How does a protein get a grip on a surface where greasy leucines lie among acids, amides and other groups that are perfectly content in water? Covering the hydrocarbon pays, but every polar group buried along the way needs a new partner. That is the problem posed by a patch of helices and loops on our target, S-adenosyl-L-homocysteine hydrolase from Sphingomonadales.

Here is the target sequence, possibly a single domain of the protein: MLSATPAAAQTEVESATQLRRLDMMLMVTSLRCRFGSDNFQAGYEAFKRRHAATLRTAAEQALADMTRRMGRKSAIHAFDRLSTGMANSYGLGHPQLGCAELKQAAEHLLTIDGRPALVAAANSLLDGGDGATLLAQR

And here is our starting binder, a nanobody: EVQLVESGGGLVQTGDSLRLSCAASGSDIALYTSAWFRQAPGKQRELVARVLTEGFAIYADFAKVRFTISRDTAKQTVYLQMSSLRPEDTAVYYCAVSRRGTEYWGQGTQVTVSS

Co-folded model of the target and the binder:
């Protein structure tokens, strides 16, 4: 019998979601940055290899949680919509980090050990994606 | 609630160095991503440098060689050391910190680099 407190389970799902978002953000921005001197596709592929087990577990946890809440067929569609949403959010680039900065970030991520540290980095790199620049522009 | 106050700006000549300071109060900046942005007249605000919560620094291309971001969590201060300043560095420089989608900004400090 598997038993977890609701708060602990939500924390694991929130962390898994942030890791999925990090992976998707790097994938989308690496494609956008593939032309020019700041191409970091090799860095993104190295990041995926370095953290393969952690990223796979996070994706499985996110899908399992969605399956529990809405059934498997609906969860697969919701998971695909999350992937499409991230592609739309970052398809025009990261709102604060250009290709040079993202290349630096991808290289830094290779040095990180363990899921908690990777989640902390994801939170830092995903923070300000939608809102961090708005005060400056007003 | 975090309050940020920038200082150290001013009028300098091409080639000069300048150190900007951002004094933080109200929370421990070790928990935050810290950054410097700049905004020149008529232009959009742009990132200069960012330091992640664990201390890794990320720089815009124009800043990589000439600028250094750092922080002193004991003094609750974020710094931007600028060297080899150029007229195109003229801007209002803003300090910002962010955590979990919440961000705080200072009022900015003017840096003017004369030819």
């Amino acid at each position: 019998m598997l038993s977890a407190t609701p708060a602990a389970a939500q924390t694991e799902v929130e962390s898994a979601t942030q890791l999925r978002r990090l992976d998707m953000m790097l994938m989308v921005t690496s494609l956008r940055c593939r032309f020019g001197s700041d191409n970091f596709q090799a860095g993104y592929e190295a990041f995926k290899r370095r953290h393969a087990a952690t990223l796979r577990t996070a994706a499985e946890q996110a899908l399992a949680d969605m399956t529990r809440r809405m059934g498997r067929k609906s969860a697969i569609h919701a998971f695909d919509r999350l992937s499409t949403g991230m592609a739309n959010s970052y398809g025009l680039g990261h709102p604060q980090l250009g290709c040079a900065e993202l290349k630096q970030a991808a290289e830094h991520l290779l040095t990180i050990d363990g899921r908690p540290a990777l989640v902390a980095a994801a939170n830092s790199l995903l923070d300000g994606g939608d809102g961090a620049t708005l005060l400056a522009q007003r | 609630e975090v309050q940020l106050v920038e200082s150290g700006g001013g009028l300098v000549q091409t080639g000069d160095s300048l150190r900007l300071s951002c004094a933080a109060s109200g929370s421990d900046i070790a928990l935050y991503t810290s950054a410097w942005f700049r905004q020149a007249p008529g232009k959009q605000r742009e990132l200069v440098a960012r330091v992640l919560t664990e201390g890794f620094a990320i720089y815009a291309d124009f800043a990589k060689v000439r600028f250094t971001i750092s922080r002193d969590t004991a003094k609750q201060t974020v710094y931007l050391q600028m060297s080899s300043l150029r007229p195109e560095d003229t801007a209002v420089y803003y300090c910002a910190v962010s955590r979990r989608g919440t961000e705080y900004w200072g009022q900015g400090t003017q840096v003017t680099v004369s030819s």

Numbering runs sequentially along each chain, without an antibody scheme. However believable they seem, all the structures and binding effects here are computed, not measured. A script picks each mutation, and we compare the variant with the template, meaning the best design so far. The starting nanobody has no reliably predicted position on the target.

We begin with p.Tyr59Asn in CDR2, the binder's second recognition loop, where we cannot yet assign the tyrosine any contacts. The mutation is computed to be unfavorable. The binder's position remains uncertain, so although a large ring gives way to a small amide, no contact explains the loss.

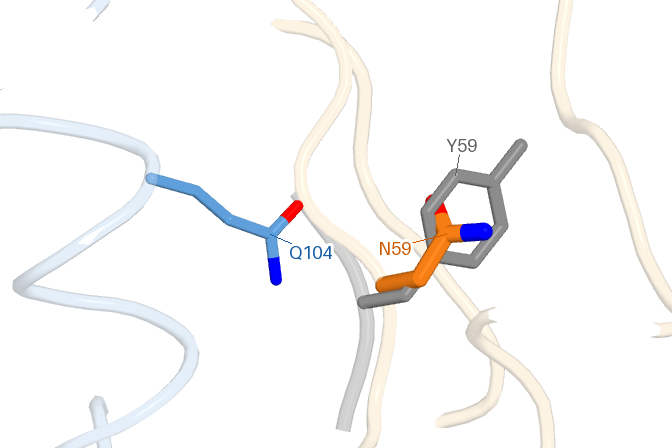
Binder mutation p.Tyr59Asn, with the old side chain in gray, the new one in orange and target Gln104 in blue. Only one of the repeated predictions is pictured each time, with dashes for its possible hydrogen bonds; the discussion ignores those that don't recur across predictions.

Nearby in CDR2 comes p.Phe56Leu, again at a residue with no known partners. This variant is expected to reduce affinity, and it cannot be placed reliably either. Leucine is still hydrophobic, so perhaps the size or flatness of the ring matters.

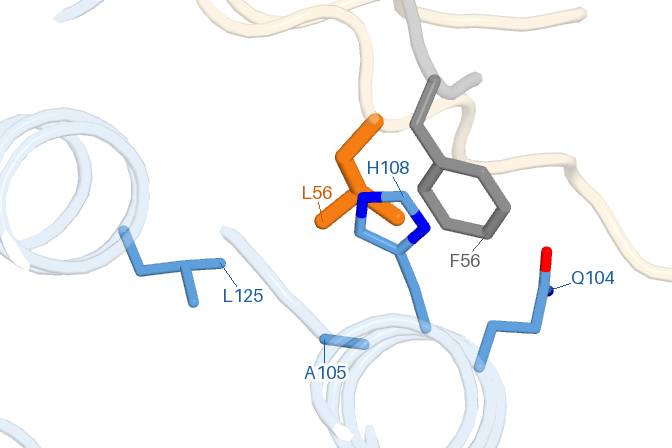
Binder p.Phe56Leu with target Gln104, Ala105, His108 and Leu125.

With p.Tyr59Trp we enlarge the aromatic side chain at position 59, whose contacts are still undefined. The change is computed to be unfavorable, and no clear binding mode emerges. Aromatic character alone apparently cannot stand in for tyrosine.

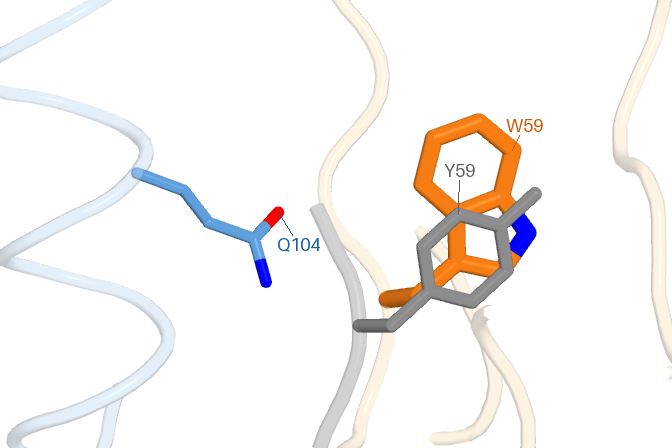
Binder p.Tyr59Trp beside target Gln104.

Now to CDR3, where p.Arg99Met replaces an arginine with no assignable contacts by a neutral, flexible chain. The mutation is expected to enhance affinity, and this variant becomes the template. We can now place the binder, with Met99 just grazing target Asp127. So faint a contact hardly explains the gain; removing an awkwardly placed charge may matter more than anything methionine adds.

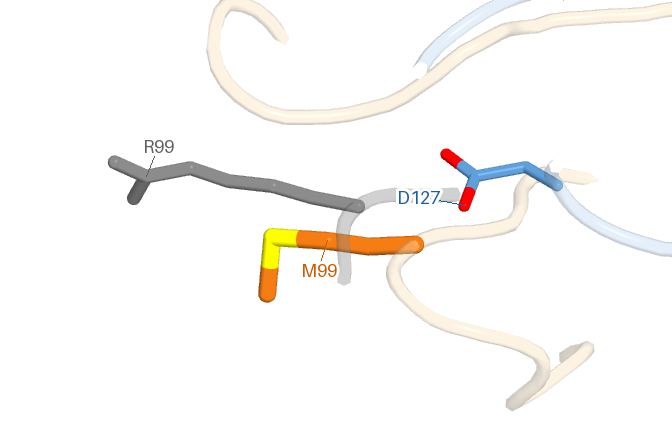
Binder p.Arg99Met beside target Asp127.

In this template, Arg50 of CDR2 forms a hydrogen bond with target Gln96, and p.Arg50Lys keeps its positive charge. The swap is computed to be unfavorable. The binder loses its defined position, which suggests that charge is insufficient here: lysine lacks the reach and the broad, flat end of arginine.

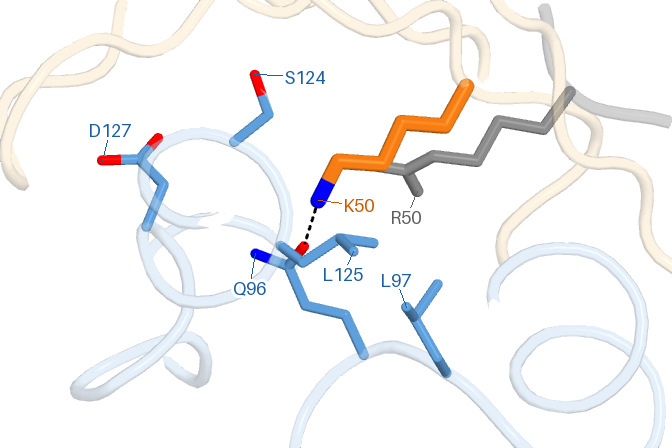
Binder p.Arg50Lys with target Gln96, Leu97, Ser124, Leu125 and Asp127.

Glu54, also in CDR2, hydrogen-bonds to target His108, and p.Glu54Ile turns that acid into a branched hydrocarbon. We expect a large reduction in affinity. No dependable complex is predicted, plausibly because an isoleucine side chain offers the histidine no polar partner.

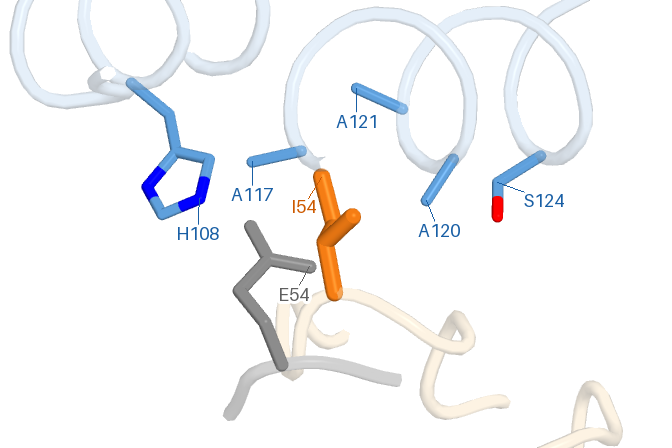
Binder p.Glu54Ile with target His108, Ala120, Ala121 and Ser124.

At the same position, p.Glu54Asp shortens the acid that reaches target His108 by one methylene. This is computed to be strongly favorable, and we carry it forward alongside Met99. Asp54 makes a hydrogen bond to the very same histidine, so the gain is not a matter of a new partner. A shorter chain may hold the carboxylate at a better distance, with less freedom to lose on binding.

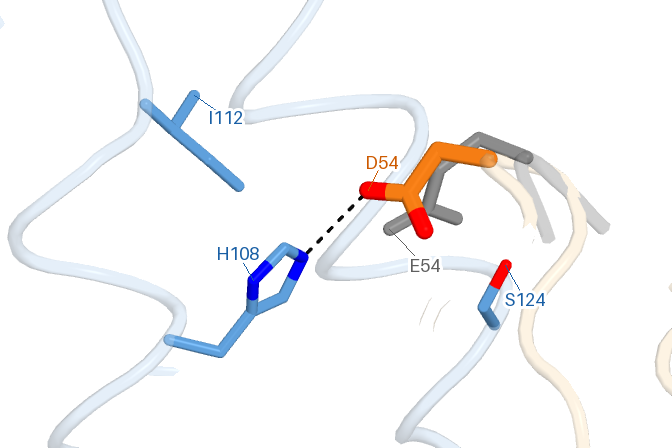
Binder p.Glu54Asp with target His108, Ile112 and Ser124.

Over in CDR1, p.Asp28Asn neutralizes a residue that has no lasting contact with the target. Predicted affinity is essentially unchanged, so the template keeps its aspartate. Asn28 finds no steady partner either. Elsewhere, binder Glu103 gains a salt bridge to target Arg138, a reminder that an attractive new contact need not improve the whole design.

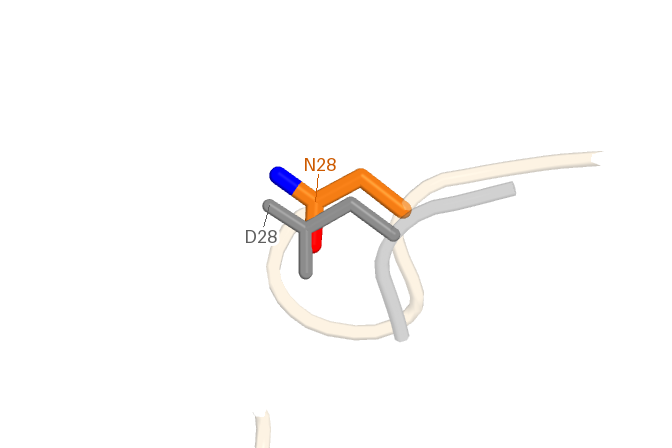
Binder p.Asp28Asn, with no target residue near enough to draw.

Back in CDR2, Ile58 rests against target Glu101, Gln104 and Ala105, and p.Ile58Leu moves its branch point one carbon outward. The change is expected to enhance affinity, and it joins the template. Leu58 keeps those neighbors and also reaches target Leu97. Since the two side chains are isomers, the likely explanation is shape, with the same amount of hydrocarbon fitting this surface more fully.

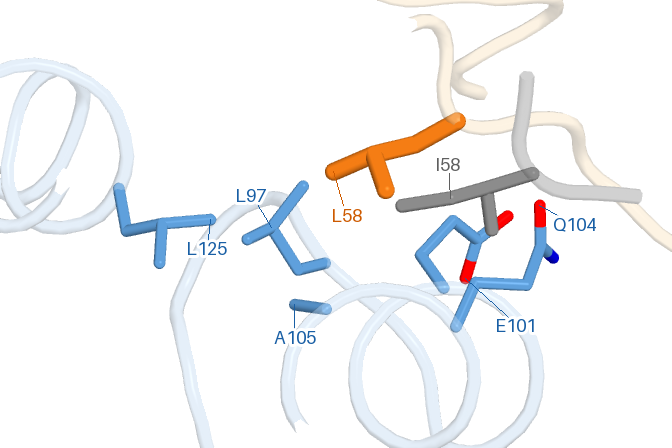
Binder p.Ile58Leu with target Leu97, Glu101, Gln104, Ala105 and Leu125.

Next, p.Leu31Asp puts a charge in CDR1, replacing a leucine that makes no persistent target contact. The computed effect is about neutral, and we leave it behind. Asp31 is equally unengaged, which probably explains why so drastic a chemical change passes unnoticed.

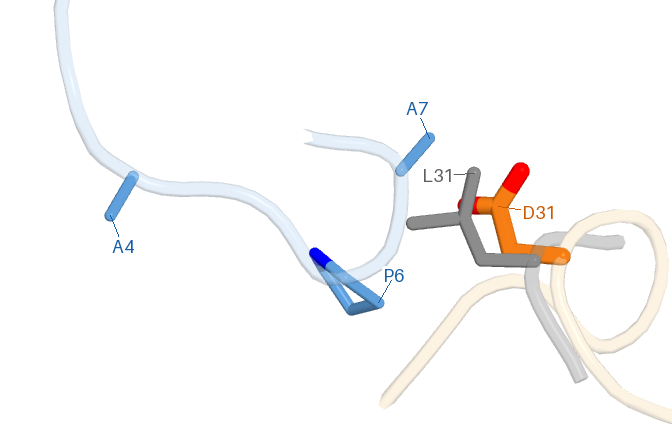
Binder p.Leu31Asp with target Ala4, Pro6 and Ala7.

Leu52 in CDR2 lies against target Ser124 and Leu125, and p.Leu52Lys introduces a charge there. The variant is computed to be strongly unfavorable, and its placement on the target becomes uncertain. Presumably an ammonium group would have to shed water to sit against the target's leucine, with little in return.

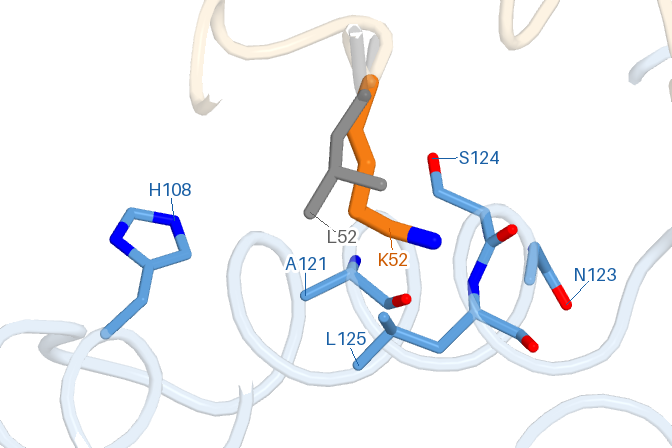
Binder p.Leu52Lys, overlaid on the template's pose, with target His108, Ser124 and Leu125.

What about p.Leu52Val, which offers target Ser124 and Leu125 a smaller hydrocarbon? It is expected to reduce affinity sharply. Val52 still touches Ser124 but no longer reaches Leu125. Taken with the lysine result, this suggests that the position needs both nonpolar character and sufficient length.

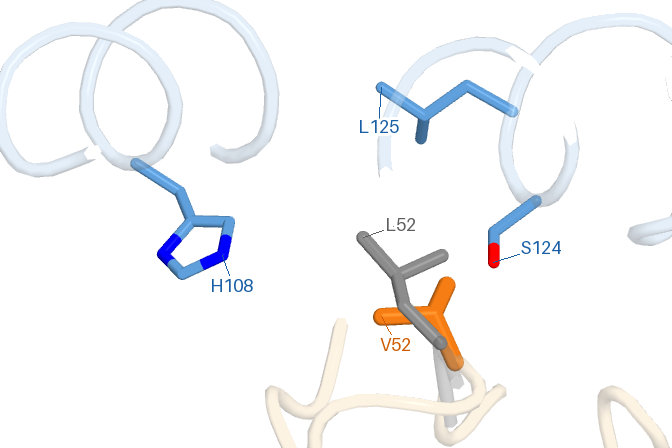
Binder p.Leu52Val with target His108, Ser124 and Leu125.

In CDR3, p.Glu103Lys reverses the charge of a residue that hydrogen-bonds to target Gln96. The reversal is computed to be unfavorable. Lys103 still bonds to that glutamine, and binder Met99 gains a backbone hydrogen bond to target Asp127. However, binder Phe37 loses its packing against Gln96, as does binder Ser98 against Asp127. The cost may lie in this wider rearrangement.

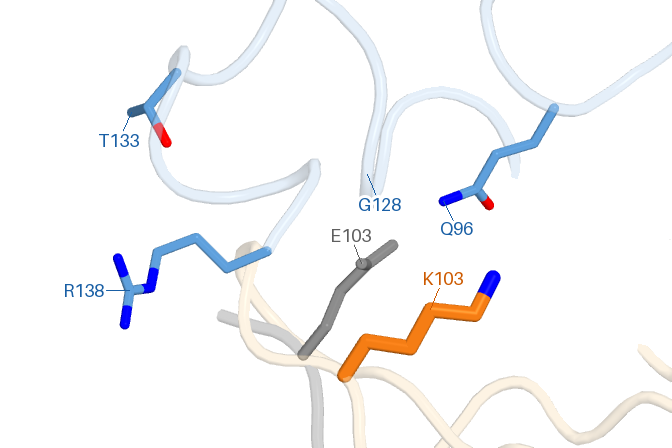
Binder p.Glu103Lys with target Gln96, Gly128, Thr133 and Arg138.

We return to binder Phe56, which in the present template leans on target His108, and make it small and polar with p.Phe56Thr. Affinity is expected to fall steeply, and the model no longer settles on a binding mode. Leucine also fell short here in the starting design, so a reasonable inference is that the histidine is best covered by a broad aromatic ring.

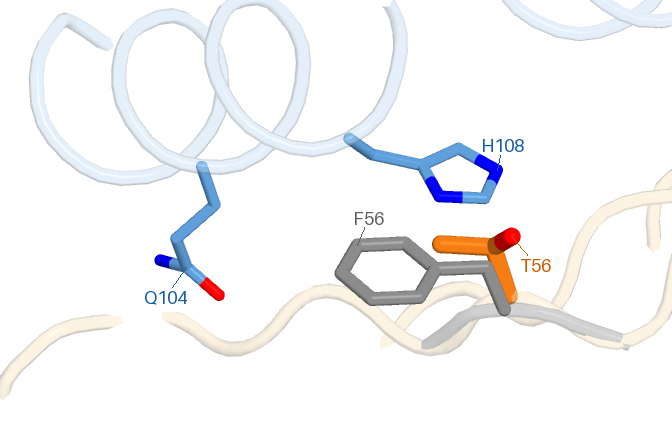
Binder p.Phe56Thr, overlaid on the template's pose, with target Gln104 and His108.

Binder Tyr59 now has a defined contact too, a backbone hydrogen bond to target Gln104, and p.Tyr59Gln exchanges its ring for a flexible amide. This is computed to be unfavorable, although Gln59 keeps the backbone bond and binder Arg100 picks up a contact with target Gln10. The contacts do not explain the loss. Given the asparagine and tryptophan results, tyrosine may help to support the binder's own local structure.

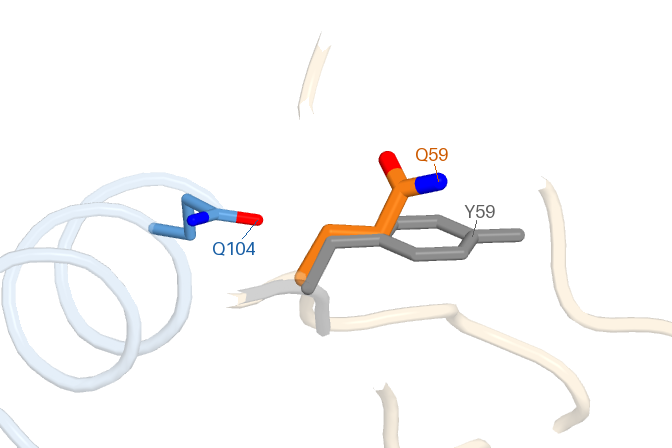
Binder p.Tyr59Gln beside target Gln104.

Arg100 in CDR3 also uses its backbone, bonding to target Asp127, and p.Arg100Thr makes its side chain short and neutral. We expect this mutation to reduce affinity. Thr100 preserves the bond, but binder Ser98 no longer sits against Asp127. Threonine's branching may shift the loop, or the positive charge may be missed near that acid.

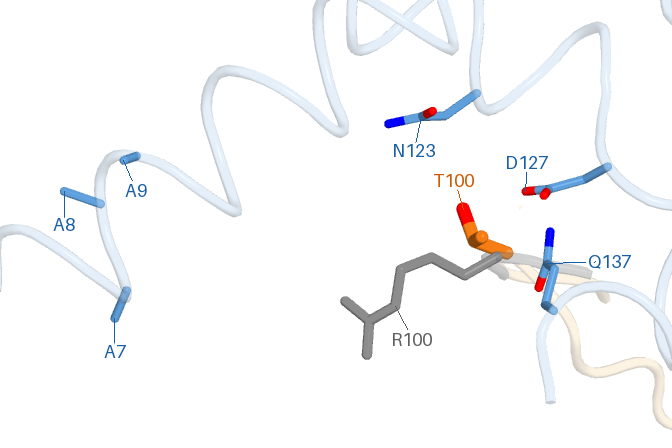
Binder p.Arg100Thr with target Ala8, Asn123, Asp127 and Gln137.

With p.Leu58His, a polar ring replaces the CDR2 leucine nestled among target Leu97, Glu101, Gln104 and Ala105. The result is computed to be highly unfavorable, with no trustworthy placement of the binder. A spot that distinguishes leucine from isoleucine probably accommodates neither the shape nor the polarity of an imidazole.

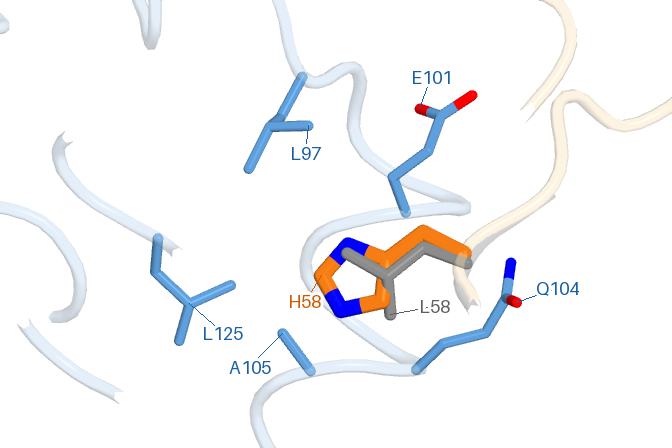
Binder p.Leu58His, overlaid on the template's pose, with target Leu97, Glu101, Gln104 and Ala105.

Binder Arg50 at this stage both hydrogen-bonds to target Gln96 and lies against target Leu97, and p.Arg50Tyr replaces it with an uncharged ring. Expected affinity stays about level, so the template keeps arginine. Tyr50 holds on to Leu97 and trades the Gln96 bond for one to the backbone of target Ser124, while binder Ser98 loses contact with target Asp127. Recall the lysine variant: a large, flat group that can both pack and hydrogen-bond may matter more here than charge.

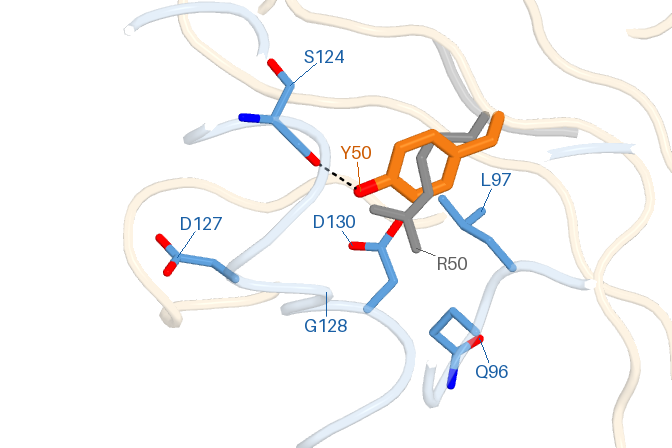
Binder p.Arg50Tyr with target Gln96, Leu97, Ser124 and Asp127.

The best design overall therefore carries p.Arg99Met, p.Glu54Asp and p.Ile58Leu. It is computed to be far more favorable than the start, and its interface is predicted with confidence.

Here is its sequence: EVQLVESGGGLVQTGDSLRLSCAASGSDIALYTSAWFRQAPGKQRELVARVLTDGFALYADFAKVRFTISRDTAKQTVYLQMSSLRPEDTAVYYCAVSMRGTEYWGQGTQVTVSS

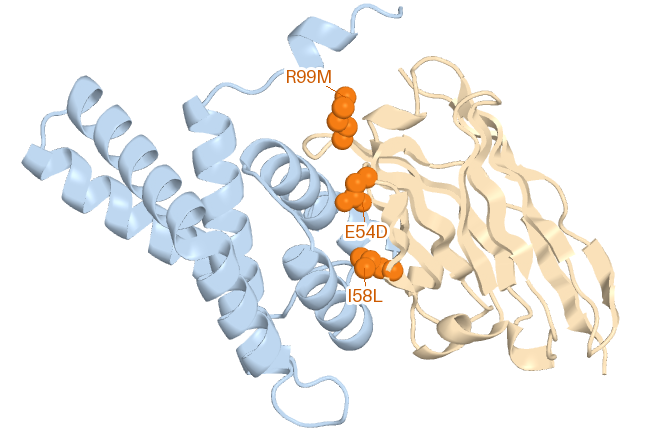
The final complex, with the target in pale blue, the binder in pale orange and the side chains from p.Glu54Asp, p.Ile58Leu and p.Arg99Met as orange spheres.

So what does this target want from a binder? The predictions favor an interface carried mainly by CDR2, with closely fitted side chains. They favor leucine at binder position 52, long enough to reach target Leu125, and leucine at 58, shaped to reach target Leu97. Around target His108, they favor a short acid at 54 and an aromatic ring at 56. Position 50 accepts arginine or tyrosine, while at 59 tyrosine is preferred to every replacement tried.

CDR3 supplies backbone hydrogen bonds to target Asp127 and, through Glu103, a bond to target Gln96. There the predictions favor methionine over arginine at 99, with Arg100 and Glu103 retained. The CDR1 mutations at 28 and 31 make little difference.

What the predictions tell us to avoid is putting charged or polar groups at the packing positions 52, 56 and 58, shrinking the side chains at 52 and 56, replacing the acid at 54 with hydrocarbon, and installing lysine at 50 or 103. They also caution against treating a side chain as dispensable just because its residue meets the target through the backbone.